The target is a DUF488 domain-containing protein from Bacillota.

Target sequence: MEVFTLSAFETSAEAFFTTLRRRHADLVLDVRLRNTNQLCGFTKKKDLEFLVPALTGAAYRHDLQLAPSPGLLDAYRHKDIPWETYRTRYRAEMEEAGAVEHFHKEYGRFHCVCILGTATAKRRSHSEVLAELV

Starting minibinder: MSKIVEMLKNFNPSDADEILKEVKNMNDSERKKLIIVLAVLYGDEETLKKMSKEKREVILAALEIMKDTPVTKDIRKMYNRIVKLVKKVQ

A model of the two together, with the target as the first chain:
């Protein structure tokens, strides 16, 4: 199994879907806590549920068990904690939840998984941490 | 929405009226997604040249129906580009 990340931020539809097709992704695994807002015009859950399979043939799944807790995410987004604190706490949340076992049980049949997160040029995402764990 | 995409991928000229009727009935969210689909799947000159004239005509007619759909700047650029390409190849 190969794993890579994409972001719902600072992307275009052309770049996003070209990357999925070029990498031969067979799953887009959305690990965002909140994915109902129009960030780039096409990356909310309802858009991706249709666009991902229609344009790439990949499955789309949203998995809240792999998302950070609301309090942790908000502390990071509001800059109350730095990246290293967020990373350490997110990793701890995933370890307590058995996230690695869960990931392999639910998604182990896929060959190339895109973990969809929220990274920008200035802000890192928990999707990076999850990709390291699996 | 999935039916329209399948009809375009397996295009039969006899489906043209049904495709355009469905596009006319789409809401803004559905039209936004169809614009992205058309631009990603057919937004290059070589692909447009290989398809039938009838399919290009349906794609252009669908794009005309959707011309005023509210979309972000990125998607508007995709729309403008595919319209220009289809007209160039016609």
């Amino acid at each position: 199994m190969e794993v890579f990340t994409l972001s719902a931020f600072e992307t275009s539809a052309e770049a996003f879907f070209t990357t999925l097709r070029r990498r031969h992704a067979d799953l887009v695994l959305d690990v965002r806590l909140r994915n109902t807002n129009q960030l780039c015009g096409f990356t909310k859950k309802k858009d991706l549920e249709f666009l991902v399979p229609a344009l790439t043939g990949a499955a789309y799944r949203h998995d809240l068990q792999l998302a950070p807790s609301p309090g942790l995410l908000d502390a990071y987004r509001h800059k109350d904690i730095p990246w290293e604190t967020y990373r350490t706490r997110y990793r701890a949340e995933m370890e307590e939840a058995g996230a690695v076992e869960h990931f392999h049980k639910e998604y182990g049949r896929f060959h190339c998984v895109c973990i969809l997160g929220t990274a920008t040029a200035k802000r890192r995402s928990h999707s990076e941490v999850l990709a390291e764990l699996v | 929405m999935s039916k329209i995409v399948e009809m375009l991928k397996n295009f039969n000229p006899s489906d043209a009226d049904e495709i355009l009727k469905e596009v006319k009935n789409m809401n803004d969210s559905e039209r936004k997604k169809l614009i992205i689909v058309l631009a990603v799947l057919y937004g290059d000159e070589e692909t447009l040249k290989k398809m039938s004239k009838e399919k290009r005509e349906v794609i252009l007619a669908a794009l005309e129906i959707m011309k005023d759909t509210p979309v972000t700047k990125d998607i508007r650029k995709m729309y403008n580009r595919i319209v220009k390409l289809v007209k160039k190849v016609q």

Every structure and binding outcome described here is computed rather than measured.

The first variant makes two swaps in binder helix 1, S2->N and K9->R. S2 only grazes target F50, while K9 hydrogen-bonds to the backbone of target A54. If both are made, binding is predicted to be comparable, so the starting sequence remains the working design, the best so far and the base for the next variant. R9 keeps the hydrogen bond, as another long, positive donor can. N2 now rests against target F50 while binder V5 loses that contact, possibly an even trade.

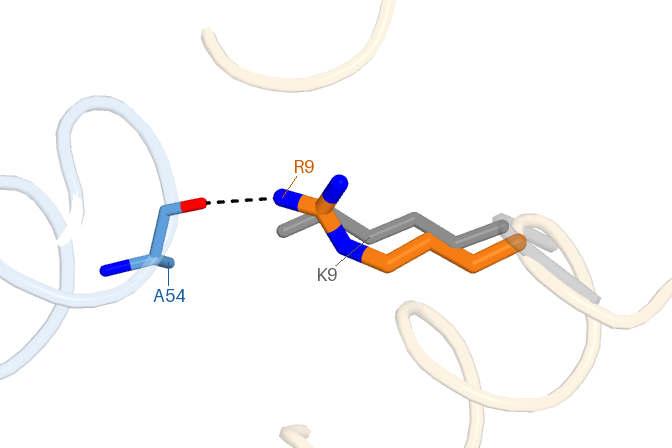
K9->R beside target A54, with the old side chain in gray, the new one in orange and the target in blue. Only one of the repeated predictions is pictured each time, with dashes for its possible hydrogen bonds; the description keeps to bonds found in a majority of the models.

Next come V5->L and K9->F, replacing a valine that touches target F50 and the lysine that bonds to target A54. With these in place, predicted binding falls sharply, and no reliable bound arrangement emerges. Phenylalanine's side chain cannot donate the hydrogen bond and leucine needs more room than valine, so either could contribute.

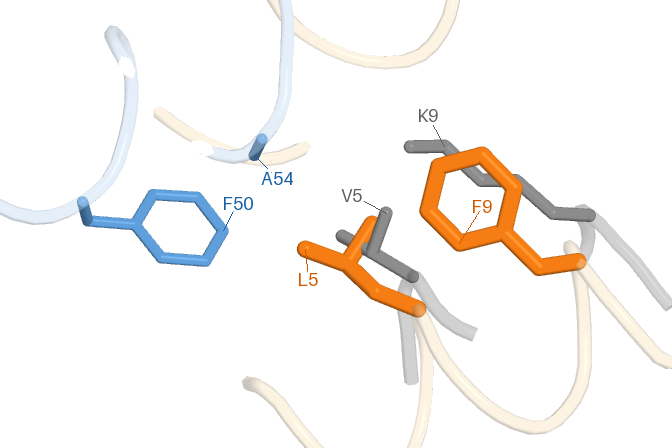
V5->L and K9->F with target F50 and A54.

K9->L changes the same lysine, this time alongside K33->S in helix 3, where K33 lies against target D47, F50 and L51. Modelled against the target, this variant shows a large loss in affinity. Its placement is too uncertain to read contacts from. Losing both a hydrogen-bond donor and the long reach of K33 is a plausible cause.

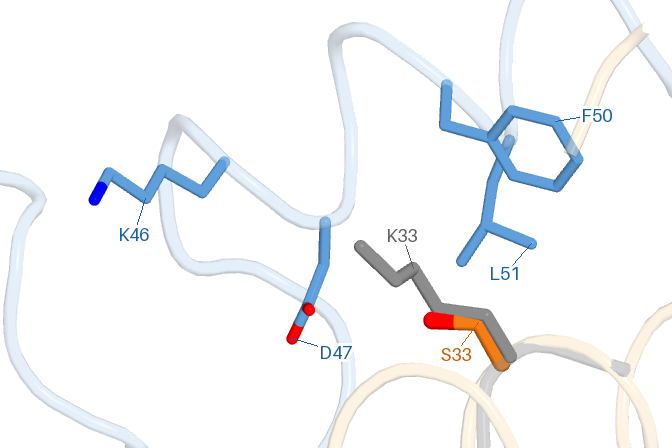
K33->S, overlaid on the working design's pose, with target K46, D47, F50 and L51.

I36->A, V40->F and L41->P all fall in helix 3, where I36 touches target L51, and V40 and L41 touch target L55. Relative to the working design, the prediction is far worse, with no trustworthy complex. Alanine removes nonpolar surface, phenylalanine adds bulk and proline tends to break helices, but their effects cannot be separated here.

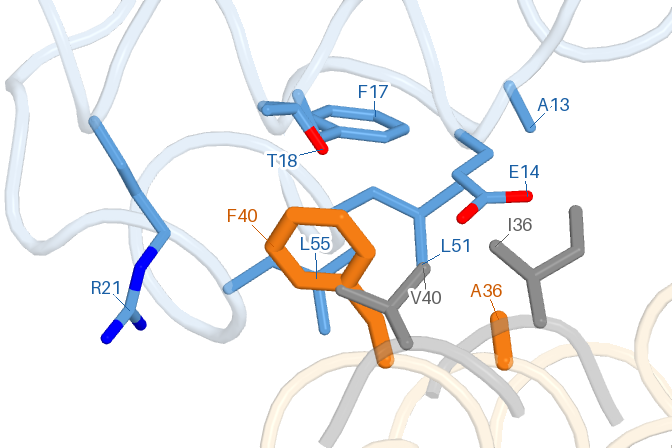
V40->F and I36->A among target residues including A13, F17, L51 and L55.

Another variant combines K32->A, V37->G and M78->F. K32 bonds to the backbone of target G41 and forms a salt bridge with target D47. V37 meets target F50 and L55, and M78, in helix 6, meets target A13. If these swaps are made, binding is expected to be much poorer. The binder cannot be placed with confidence, perhaps because alanine and glycine cannot supply the old polar bonds and packing, though the new ring may matter too.

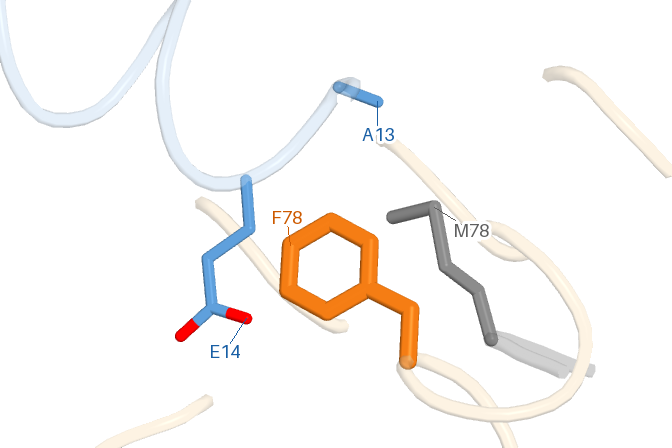
M78->F beside target A13 and E14.

M1->Y and D74->T alter separate parts of the interface. M1, at the binder's N-terminus, leans on target F50, while D74 in helix 6 touches target S12 and bonds to the backbone of target A13. With both in place, predicted binding drops steeply, and the bound geometry is left uncertain. Aspartate is a good acceptor for backbone NH groups at the start of a helix, a role threonine may fill poorly, but the tyrosine cannot be excluded as a cause.

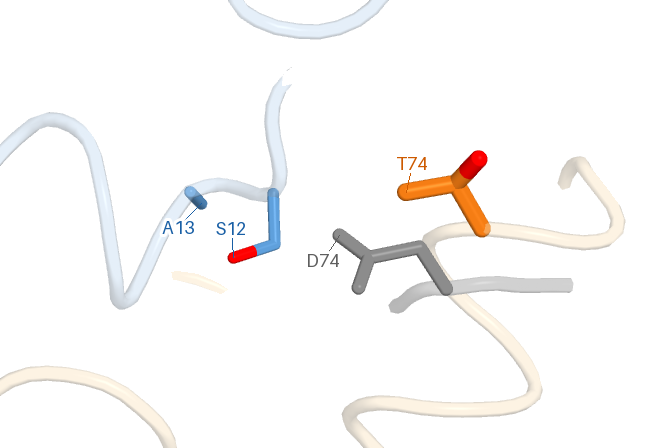
D74->T with target S12 and A13.

A16->V changes a helix 2 residue with no lasting target contact, and I36->L changes one that touches target L51. The computed result is a loss in affinity. V16 makes no stable contact and L36 still reaches target L51, but binder V5 loses target F50. Moving a side chain's branch point may shift how the binder sits, or V16 may disturb its fold.

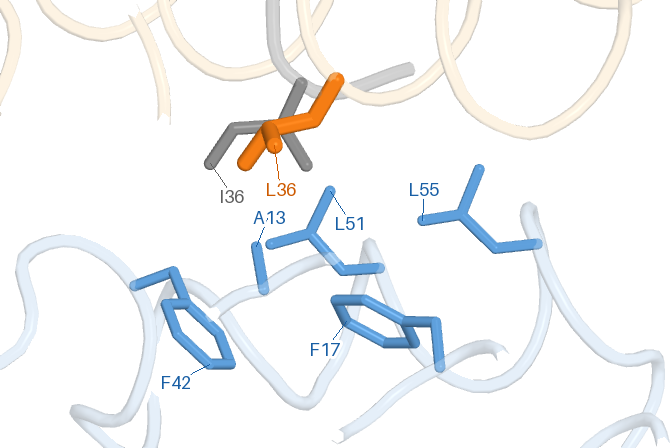
I36->L with target F17, F42, L51 and L55.

V40->I enlarges a side chain resting on target L55, and K50->S changes a helix 4 residue with no regular target partner. Compared with the working design, this pair is predicted to bind better, and both swaps are carried forward. I40 keeps target L55 and adds target F17, binder K32 now nestles against target G41, and S50 stays uninvolved. The extra carbon probably fills nonpolar space, although V40->I is not tested alone.

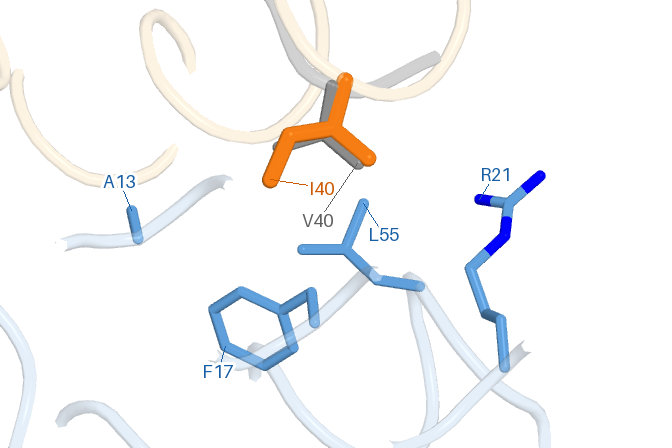
V40->I with target A13, F17, R21 and L55.

I36->T is paired with R81->H. In the working design, I36 touches target L51, and R81 in helix 6 forms a salt bridge with target E14. If both are swapped, the prediction is much poorer binding. T36 still meets target L51, but H81 has no consistent partner and binder K32 loses its packing against target G41. Likely costs are the missing charge pair and a hydroxyl placed in nonpolar surroundings.

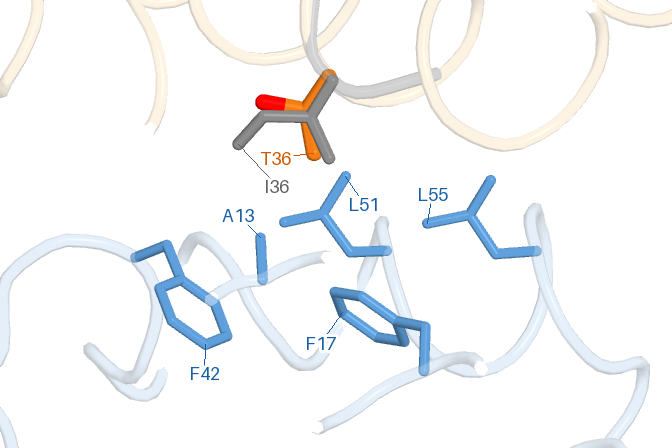
I36->T with target F17, F42, L51 and L55.

K3->R and K33->R both preserve positive charge. K3 in helix 1 has no settled target contact, whereas K33 lies along target D47, F50 and L51 and forms a salt bridge with that aspartate. With the arginines in place, predicted binding rises, and both join the working design. R33 keeps the bridge and rests on target K46 and F50, while R3 remains unengaged. Binder T72 gains a backbone-to-backbone hydrogen bond with target C40. Binder K32 also reaches that cysteine, though it comes near the like charge of target K44. A closer fit along this target loop may explain the gain.

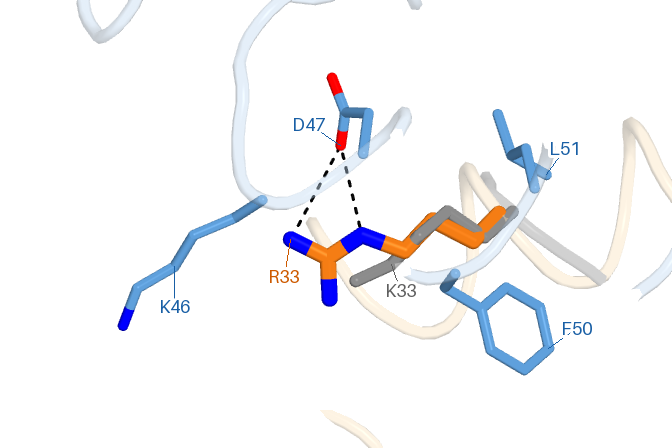
K33->R with target K46, D47, F50 and L51.

T72->D changes the loop residue that touches and bonds to target C40, and Q90->N changes the binder's last residue, which has no persistent contact. Modelled against the target, the variant shows essentially no change in affinity and is not kept. D72 still touches target C40, here without the hydrogen bond, and N90 adds nothing. That bond may therefore contribute little.

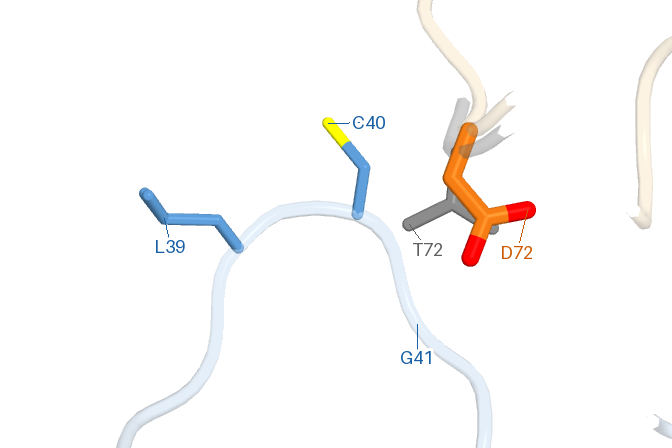
T72->D beside target L39, C40 and G41.

M1->W and L41->K replace the binder residues lying on target F50 and L55, respectively. Set against the working design, the prediction is worse. Both new side chains keep those partners, but binder K9 loses its bond to target A54. Lysine can pack through its carbon chain, yet its charge may suit this nonpolar spot poorly. The bulky tryptophan could also displace helix 1.

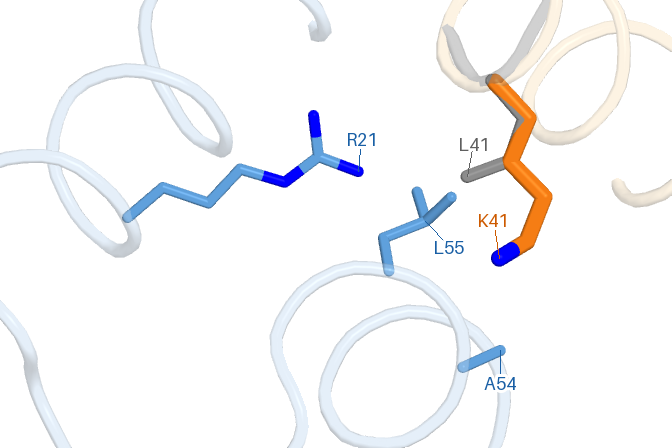
L41->K with target R21, A54 and L55.

V5->Q is combined with M78->F, where V5 touches target F50 and M78 touches target A13. If these are made, binding is expected to be far poorer. Q5 touches target A54 and bonds to its backbone, and F78 meets target A13 and E14. Meanwhile binder K9 loses its bond to target A54, and binder K32 loses both its contact with target C40 and its bond to target G41. The new contacts seem to come at the expense of more useful ones.

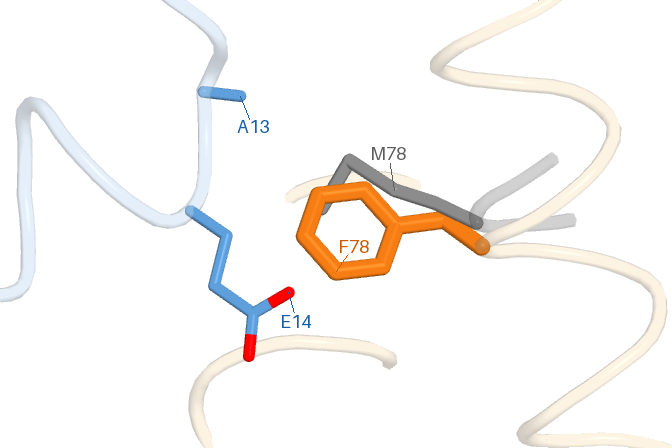
M78->F with target A13 and E14.

S29->E, M66->A and T72->D come together. S29 in helix 3 just brushes target K44, M66 in helix 5 has no sustained contact, and T72 touches and bonds to target C40. With all three in place, computed binding rises, and they enter the working design. E29 forms a salt bridge with target K44, despite lying near the negative target D47. D72 keeps both interactions this time, and A66 makes none. Since T72->D changed little in its earlier pairing, the bridge is the likeliest explanation, though an indirect effect of A66 is possible.

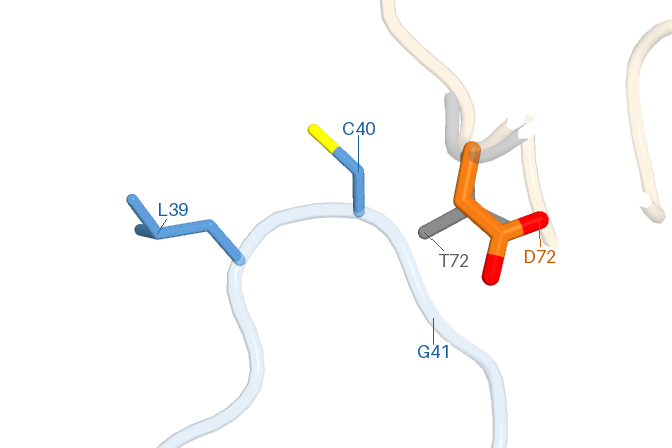
T72->D with target L39, C40 and G41.

N25->K in helix 2, with K55->L and A62->S in helix 5, changes three binder residues that do not regularly meet the target. The modelled affinity is about the same, and the swaps are left behind. None of the new residues engages the target either, which probably explains the tolerance.

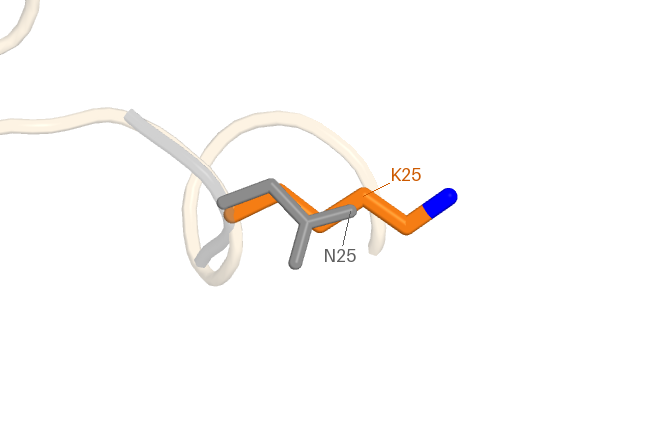
N25->K, with no target residue near enough to draw.

M1->F and R81->A replace the methionine on target F50 and the arginine paired with target E14. Relative to the working design, predicted binding is far worse. F1 still lies on target F50, but A81 has no stable contact. Both variants that remove R81 fare very poorly, which points to its salt bridge, although each carries a second swap.

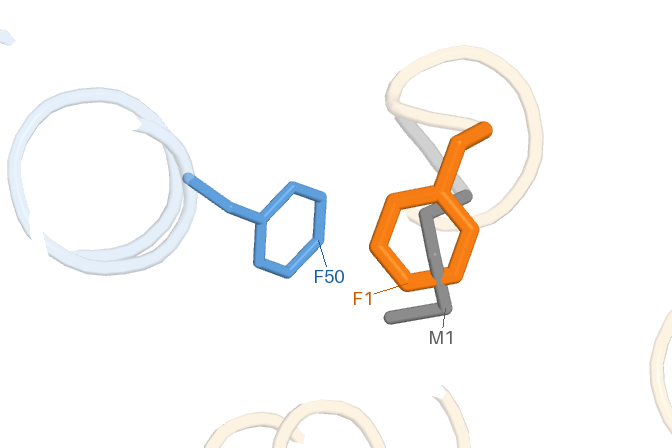
M1->F beside target F50.

S2->K changes the serine that skims target F50, and T47->I changes a helix 4 residue without a steady partner. If both are made, binding is predicted to be comparable, so the working design stands. K2 lies against target F50, and I47 gains no contact. As with the earlier asparagine, extra contact from position 2 appears to buy little.

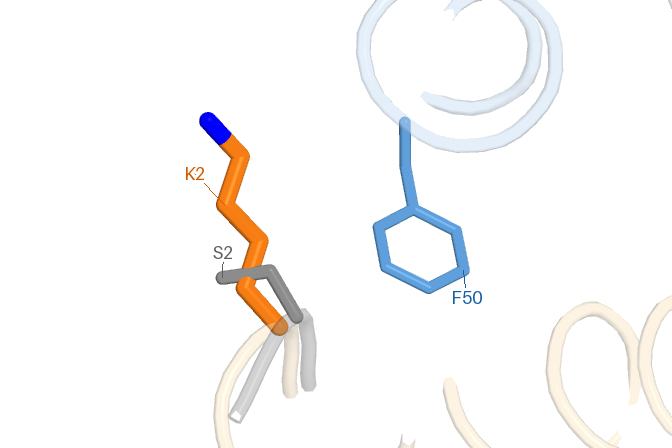
S2->K beside target F50.

R33->H is paired with D72->R. R33 lies along target K46, D47, F50 and L51, bridging to the aspartate while close to the positive target K44, and D72 touches and bonds to target C40. With these swaps in place, predicted binding stays level, and neither is kept. H33 hydrogen-bonds to target D47 and touches target F50 and L51. R72 bonds to the backbone of target T11 and lies across target C40, G41 and F42, and binder I36 gains target F17. However, binder V5, K9 and I40 lose their interactions with target F50, A54 and A13, respectively, so gains and losses may cancel.

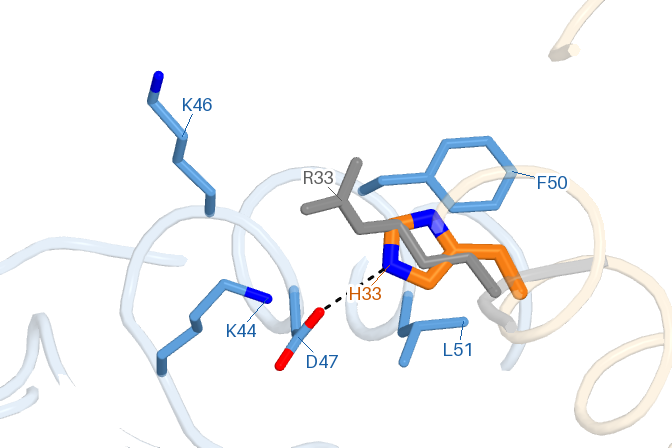
R33->H with target K44, K46, D47, F50 and L51.

The best design overall carries K3->R, S29->E, K33->R, V40->I, K50->S, M66->A and T72->D. It is predicted to bind far better than the starting design, and its interface is modelled with confidence.

Final sequence: MSRIVEMLKNFNPSDADEILKEVKNMNDEERKRLIIVLAILYGDEETLKSMSKEKREVILAALEIAKDTPVDKDIRKMYNRIVKLVKKVQ

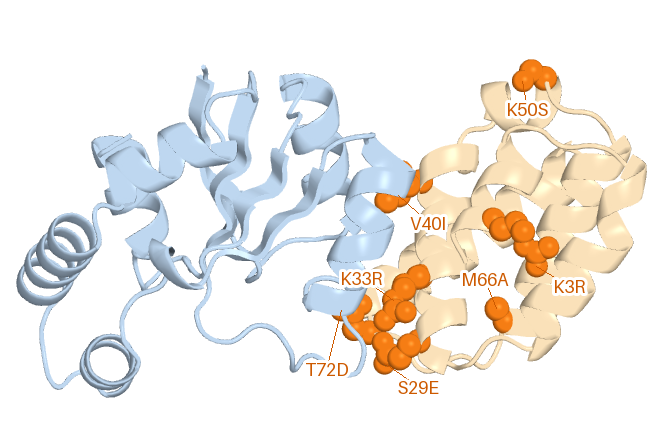
The whole final complex, with the target in pale blue, the binder in pale orange and side chains that differ from the start as orange spheres.

The predictions favor a binder whose helix 3 covers target F17, F50, L51 and L55 with aliphatic side chains: isoleucine at 36 and 40, valine at 37 and leucine at 41. Beside this patch they favor complementary charges, with binder E29 facing target K44, binder K32 and R33 facing target D47, and binder R81 facing target E14. Binder K9, K32 and D74 supply hydrogen bonds to the target backbone, while binder M1, V5, I75 and M78 add nonpolar packing around the edges. Binder positions 2 and 72 appear permissive, and histidine can serve at 33, at least alongside R72.

The predictions disfavor variants that put polar residues, very small residues or helix breakers on the nonpolar face of helix 3, replace K9 with a nonpolar residue, or remove R81. Variants with aromatic rings at binder positions 1, 40 or 78, or with replacements for V5 or D74, also fare poorly. Because every variant combines swaps, each of these preferences is an inference, but together they favor modest additions to the nonpolar packing that leave the surrounding salt bridges and hydrogen bonds intact.